Scientist: The target is the TetR C-terminal Proteobacteria type domain-containing transcriptional regulator from Dictyobacter kobayashii, possibly just one domain of it: MDVLEHLTLEQAHPAAVLAELPGPRDLQTLRVALTMVAREILSVMMQPEYLALLRIIMAETPRFPQIGQLFKAAVPERGLTILATLLQQAREHKIVAEIDLDAVSHALLGGLLTYALLDVFFAGEDASPVALERADAIVEVMMRALAPAAI

The starting design is a 70-residue minibinder: NDDEDEEEEEYLKRIIKALRKILRRIRSSSSSHHHGVFRDILVDFIPRLLDLLKEMLEEVQRRKRRRRRQ

Where does it sit?

Colleague: Its two helices lie across a largely helical surface. The second covers hydrophobic target residues, including L53, I67, L70 and V75, while the first runs past the target's E49, E60, R63 and F64. All structures and outcomes here are computed predictions, not laboratory measurements.

Scientist: Binder L12 rests against target F64, and binder L53 grazes target I67. True or false: L12→N/L53→F strengthens predicted binding.

Colleague: False; predicted binding weakens. F53 reaches the target's I56, E60 and I67, but N12 finds no steady partner, and binder L49 loses target L70. Polar asparagine may suit an aromatic neighbour poorly, or the new ring may displace nearby packing. The starting design stays.

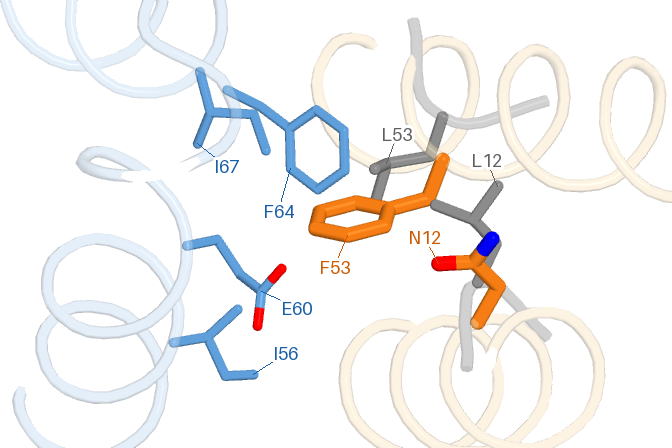
L12→N/L53→F near target I56, E60, F64 and I67, with old side chains gray, new ones orange and target residues blue. Here and below, any dashes link polar atoms that lie close in one sampled model; the text follows the consensus of the predictions, so the two can differ.

Scientist: Binder Y11 hydrogen-bonds to target E60 and lies against E60, R63 and F64; binder S29 has no steady contact. Might Y11→R/S29→R be expected to bind more poorly?

Colleague: No; it should bind better, and becomes the best design so far. R11 keeps those neighbours and forms a salt bridge with target E60, despite the like charge of R63 nearby. R29 bridges to target E49 and hydrogen-bonds to Q47. Pairing with two acidic residues plausibly helps, though neither change is tested alone.

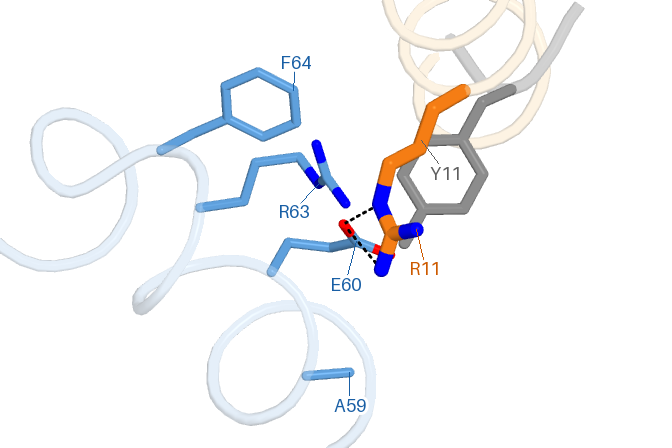
Y11→R beside target A59, E60, R63 and F64.

Scientist: Binder I26 touches target E49, and binder L49 touches target I67 and L70. Tell me what I26→V/L49→Y does to predicted affinity.

Colleague: It lowers the predicted affinity. V26 keeps its contact. Y49 trades target L70 for L53, I56 and I57, while binder residues 8, 12 and 15 lose target F64. The bulkier tyrosine may nudge the first helix away.

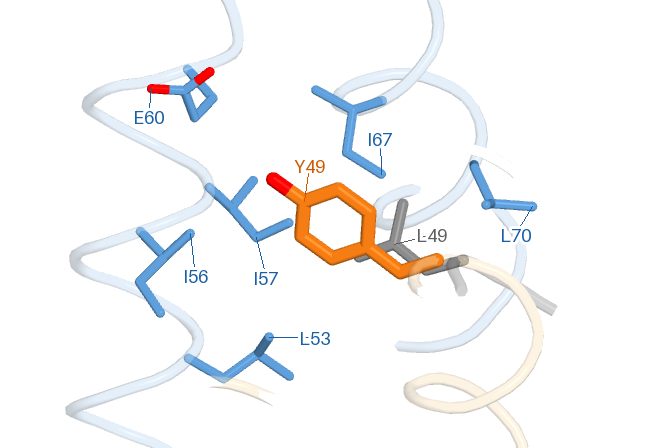
L49→Y among target L53, I56, I57, I67 and L70.

Scientist: Binder E8 leans on target F64, and G36, in the binder's loop, brushes target E40. Is E8→D/G36→N predicted to improve on the best design so far?

Colleague: Yes, a predicted improvement, so both changes carry forward. D8 keeps target F64 and adds a salt bridge to R63. N36 hydrogen-bonds to target S43 and the backbone of E40, and binder H35 and V37 gain target H13 and A16, respectively. The amide may anchor the loop as glycine cannot, but the aspartate could contribute too.

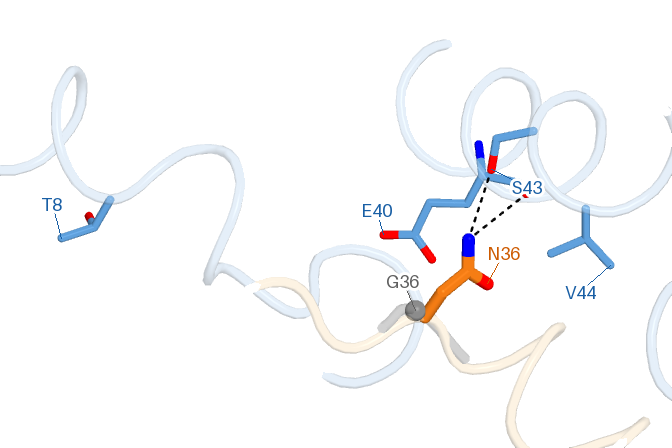
G36→N beside target E40, S43 and V44.

Scientist: Binder R27 has no steady partner, and binder M56 touches target F64 and Q66. Give a predicted verdict on R27→Q/M56→L: tighter, looser or the same?

Colleague: About the same in the prediction, so neither is kept. Q27 also lacks a partner. L56 loses target Q66 but retains F64, suggesting that another hydrophobic side chain can serve here.

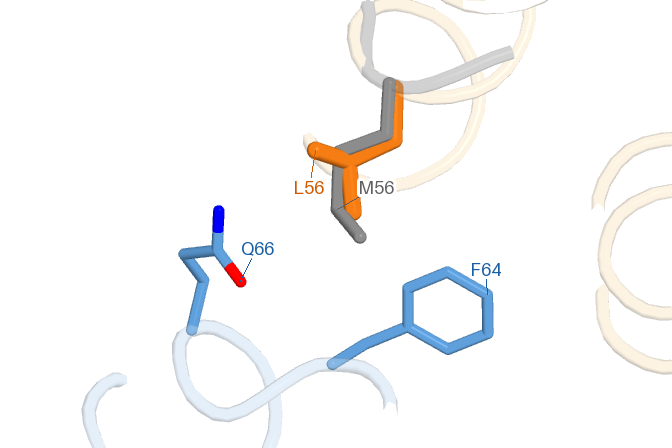
M56→L beside target F64 and Q66.

Scientist: Binder R11 pairs with target E60 and touches R63 and F64. Binder L42 sits against target V44, Y50 and V75. True or false: R11→Y/L42→M strengthens modelled binding.

Colleague: False; modelled binding gets weaker. Y11 loses target E60, M42 touches only target L53 and V75, and binder N36 loses both hydrogen bonds. That fits a useful salt bridge at position 11, though methionine could also be unsettling the loop.

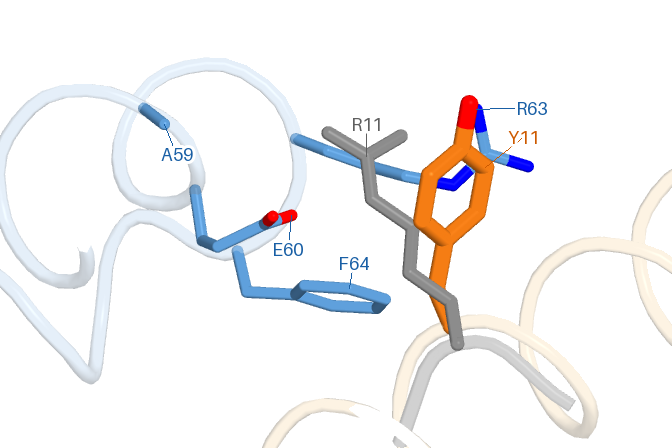
R11→Y beside target A59, E60, R63 and F64.

Scientist: Binder L42 still has target V44, Y50 and V75, and binder R48 lies against target L70. Might L42→V/R48→K be expected to bind more poorly?

Colleague: No; binding should be similar. The shorter V42 keeps only target Y50, and K48 hardly reaches target L70. Those lost contacts appear dispensable, but the best design so far stands.

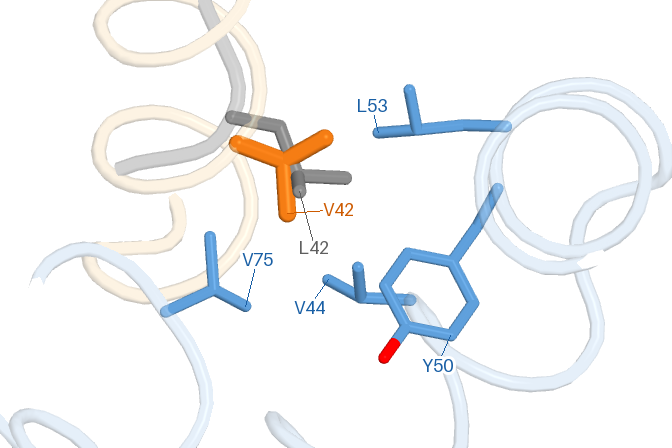
L42→V near target V44, Y50, L53 and V75.

Scientist: Binder R25 forms a salt bridge with target E49, and binder V37 touches target A16. What does R25→A/V37→I do to computed affinity?

Colleague: It leaves computed affinity about unchanged, and is not adopted. A25 still touches target E49 without the charge pairing, while I37 adds target I82. Binder R29 also pairs with E49, which may make the bridge from R25 expendable.

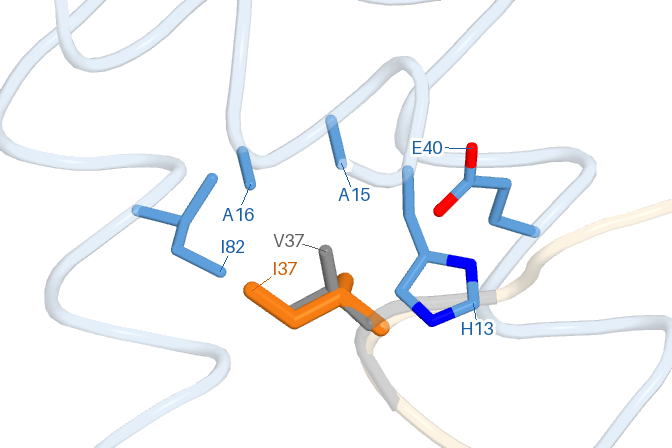
V37→I near target H13, A16, E40 and I82.

Scientist: Now combine two earlier changes: binder L42 touches target V44, Y50 and V75, and binder M56 touches target F64 and Q66. Is L42→V/M56→L a predicted improvement?

Colleague: No, it is predicted to be roughly equal, so nothing carries forward. V42 again keeps only target Y50, and L56 only target F64. Both positions seem to tolerate a shorter hydrophobic reach.

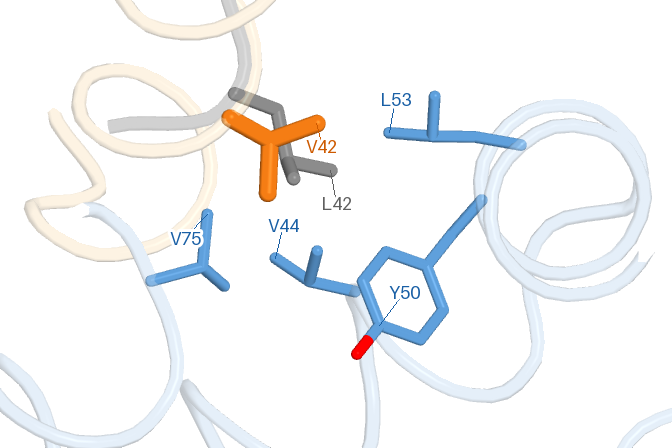
L42→V with target V44, Y50, L53 and V75.

Scientist: Binder A18 only skims target I56, and binder R48 rests on target L70. Is A18→D/R48→K modelled as tighter, looser or the same?

Colleague: Much the same in the model, and neither stays. D18 lies near target R55 and I56 without forming a salt bridge, and K48 just grazes target L70. Both positions are probably too peripheral for these changes to matter.

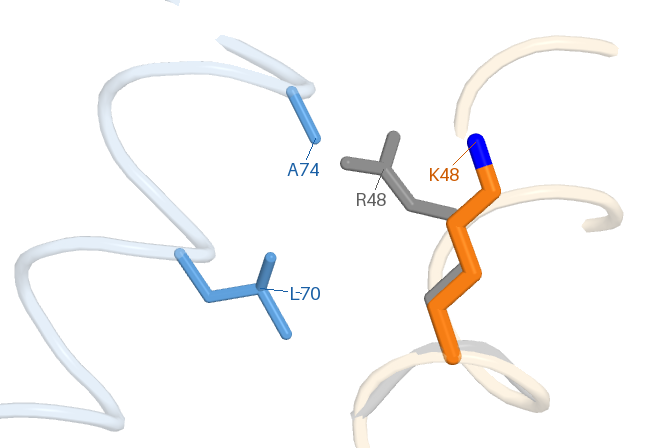
R48→K near target L70 and A74.

Scientist: Binder D8 pairs with target R63 and touches F64. Binder F45 nestles among target L53, I57, L70, F71, A74 and V75. True or false: D8→L/F45→Q strengthens predicted binding.

Colleague: False; predicted binding drops, and the mutant is discarded. L8 keeps target F64 but cannot form the salt bridge, and Q45 retains only target A74. Replacing an aromatic ring with a polar amide in that hydrophobic pocket is the likelier cause, although the two effects are not separated.

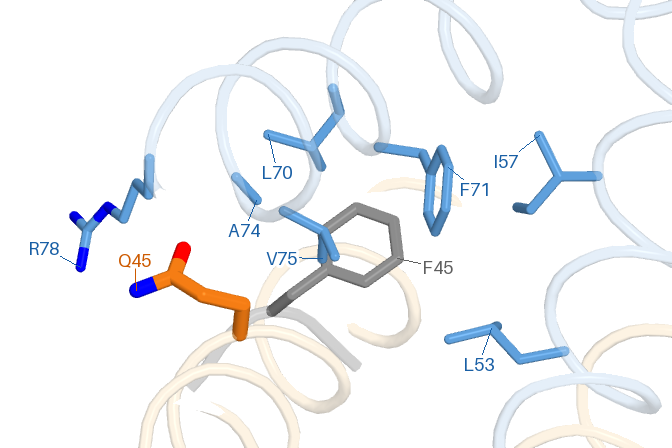
F45→Q among target L53, I57, L70, F71, A74 and V75.

Scientist: Binder H34 glances off target E10 and A12, while binder L42 contacts target V44, Y50 and V75. Might H34→F/L42→V be expected to bind more poorly?

Colleague: No; similar binding is expected, and the best design so far remains. F34 settles against target L9 and A12, and V42 keeps target Y50. Binder F38 gains target V75 but loses target V37, E40 and I82, so the packing seems redistributed without net benefit.

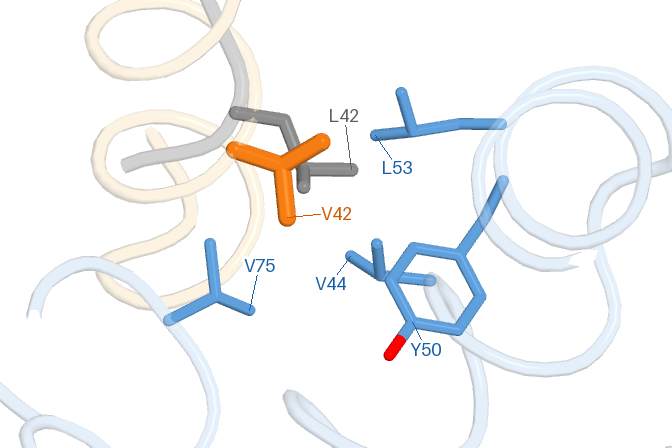
L42→V beside target V44, Y50, L53 and V75.

Scientist: Binder L12 touches target F64. Binder R29 hydrogen-bonds to target Q47 and pairs with E49. Tell me what L12→F/R29→K does to predicted affinity.

Colleague: Predicted affinity hardly moves, so both are left behind. F12 stays on target F64, and K29 keeps the bridge to target E49 while losing Q47. Preserving hydrophobic character at 12 and the E49 interaction at 29 appears sufficient.

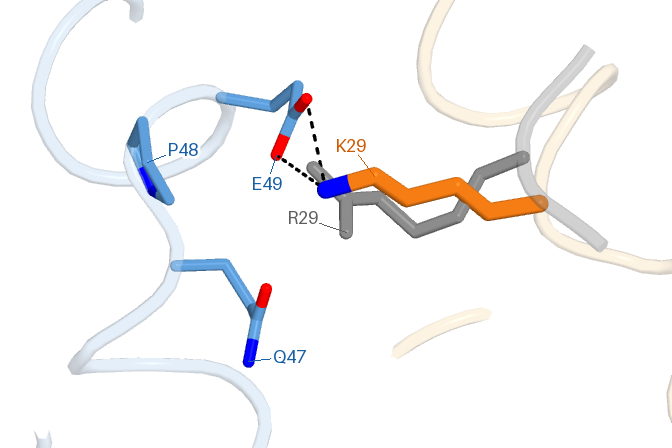
R29→K near target Q47, P48 and E49.

Scientist: Binder R29 has those same partners, and binder L52 lies against target Q66 and L70. Is R29→H/L52→F predicted to beat the best design so far?

Colleague: No, the prediction is about level, and it is not kept. H29 hydrogen-bonds to target E49, and F52 keeps both of leucine's neighbours. So position 29 may need only a polar link to E49, not necessarily a salt bridge.

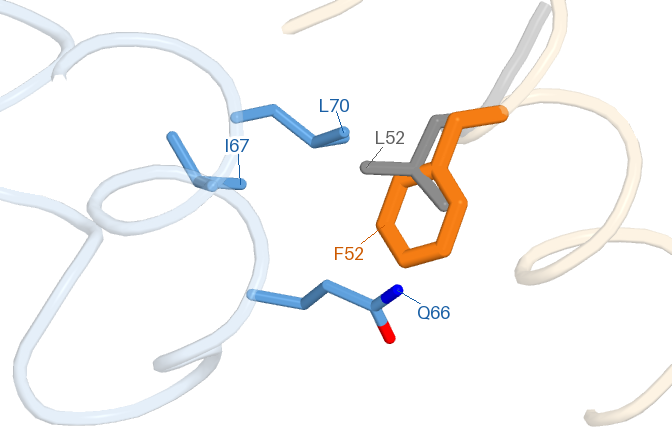
L52→F beside target Q66, I67 and L70.

Scientist: Binder D8 bridges to target R63 and touches F64; binder L52 touches target Q66 and L70. What is the computed verdict on D8→S/L52→R: tighter, looser or the same?

Colleague: Computed binding is about the same, so the design stays as it is. S8 hydrogen-bonds to target R63 and keeps F64, apparently standing in for aspartate. R52 retains target L70, perhaps through its long aliphatic stem.

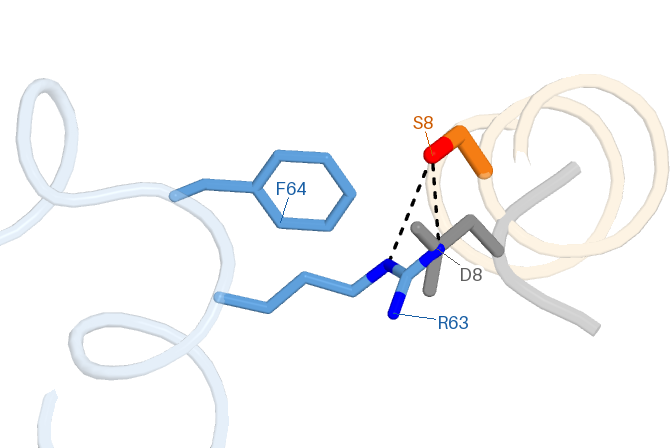
D8→S beside target R63 and F64.

Scientist: Binder I22 sits against target E49, A52 and L53, and binder L49 against target I67 and L70. True or false: I22→Y/L49→Y strengthens modelled binding.

Colleague: False; modelled binding is far weaker, and the mutant is dropped. Y22 swaps target A52 for Y50, and Y49 adds target I57. Meanwhile binder I15, I26 and H35 lose target F64, E49 and H13, respectively. Two large rings may disturb the seating of the helices. Both mutants with binder Y49 fare worse, though neither isolates it.

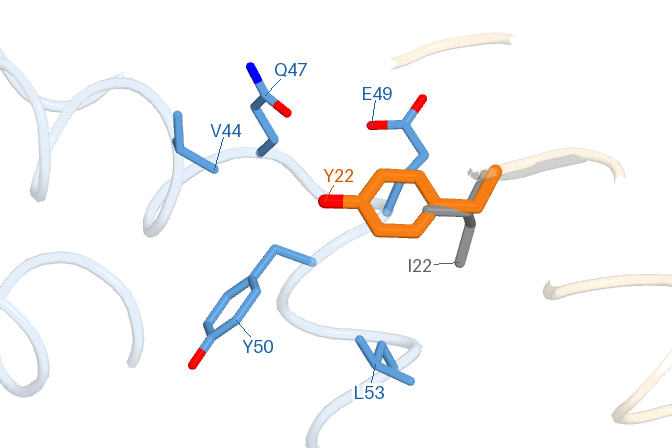
I22→Y near target V44, E49, Y50 and L53, with the old binder laid onto the new pose.

Scientist: Binder I22 again starts against target E49, A52 and L53, and binder R25 pairs with target E49. Might I22→Y/R25→S be expected to bind more poorly?

Colleague: Yes, poorer binding is expected. Y22 again trades target A52 for Y50, S25 scarcely reaches target E49, and binder I26 loses that residue too. Since the mutant with alanine at 25 tolerates losing the salt bridge, tyrosine is the stronger suspect.

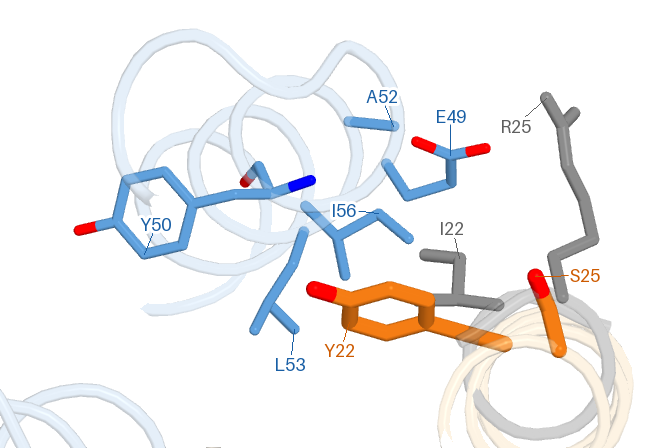
I22→Y/R25→S near target E49, Y50, A52, L53 and I56.

Scientist: Which design comes out best overall?

Colleague: The one carrying E8→D/Y11→R/S29→R/G36→N. It is predicted to bind better than the start, with a confidently modelled interface: NDDEDEEDEERLKRIIKALRKILRRIRSRSSSHHHNVFRDILVDFIPRLLDLLKEMLEEVQRRKRRRRRQ

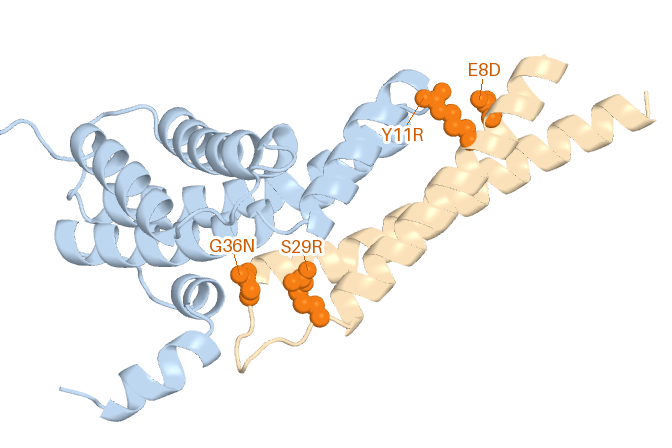
The whole final complex, with the target pale blue, the binder pale orange and side chains that differ from the start shown as orange spheres.

Scientist: What does this target want from a binder?

Colleague: The predictions favor a hydrophobic centre with matched polar groups around it. Binder F45 fills the pocket bounded by target L53, I57, L70, F71, A74 and V75, flanked by binder F38, I41 and L49. Aliphatic side chains suit binder positions 22 and 49, and hydrophobic ones at 12 and 56 suit target F64.

Around that centre, they favor binder arginine at 11 for target E60, a hydrogen-bond donor or positive charge at 29 for target E49, a small polar or acidic residue at 8 for target R63, and asparagine at 36 for target E40 and S43. Binder positions 18, 27, 34, 48 and 52 tolerate the changes tried, and 42 accepts valine.

The things to avoid are tyrosine at binder 22 or 49 and a polar replacement for F45, with weaker warnings against L12→N/L53→F and R11→Y/L42→M. Every change comes paired with another, so these individual preferences remain inferences.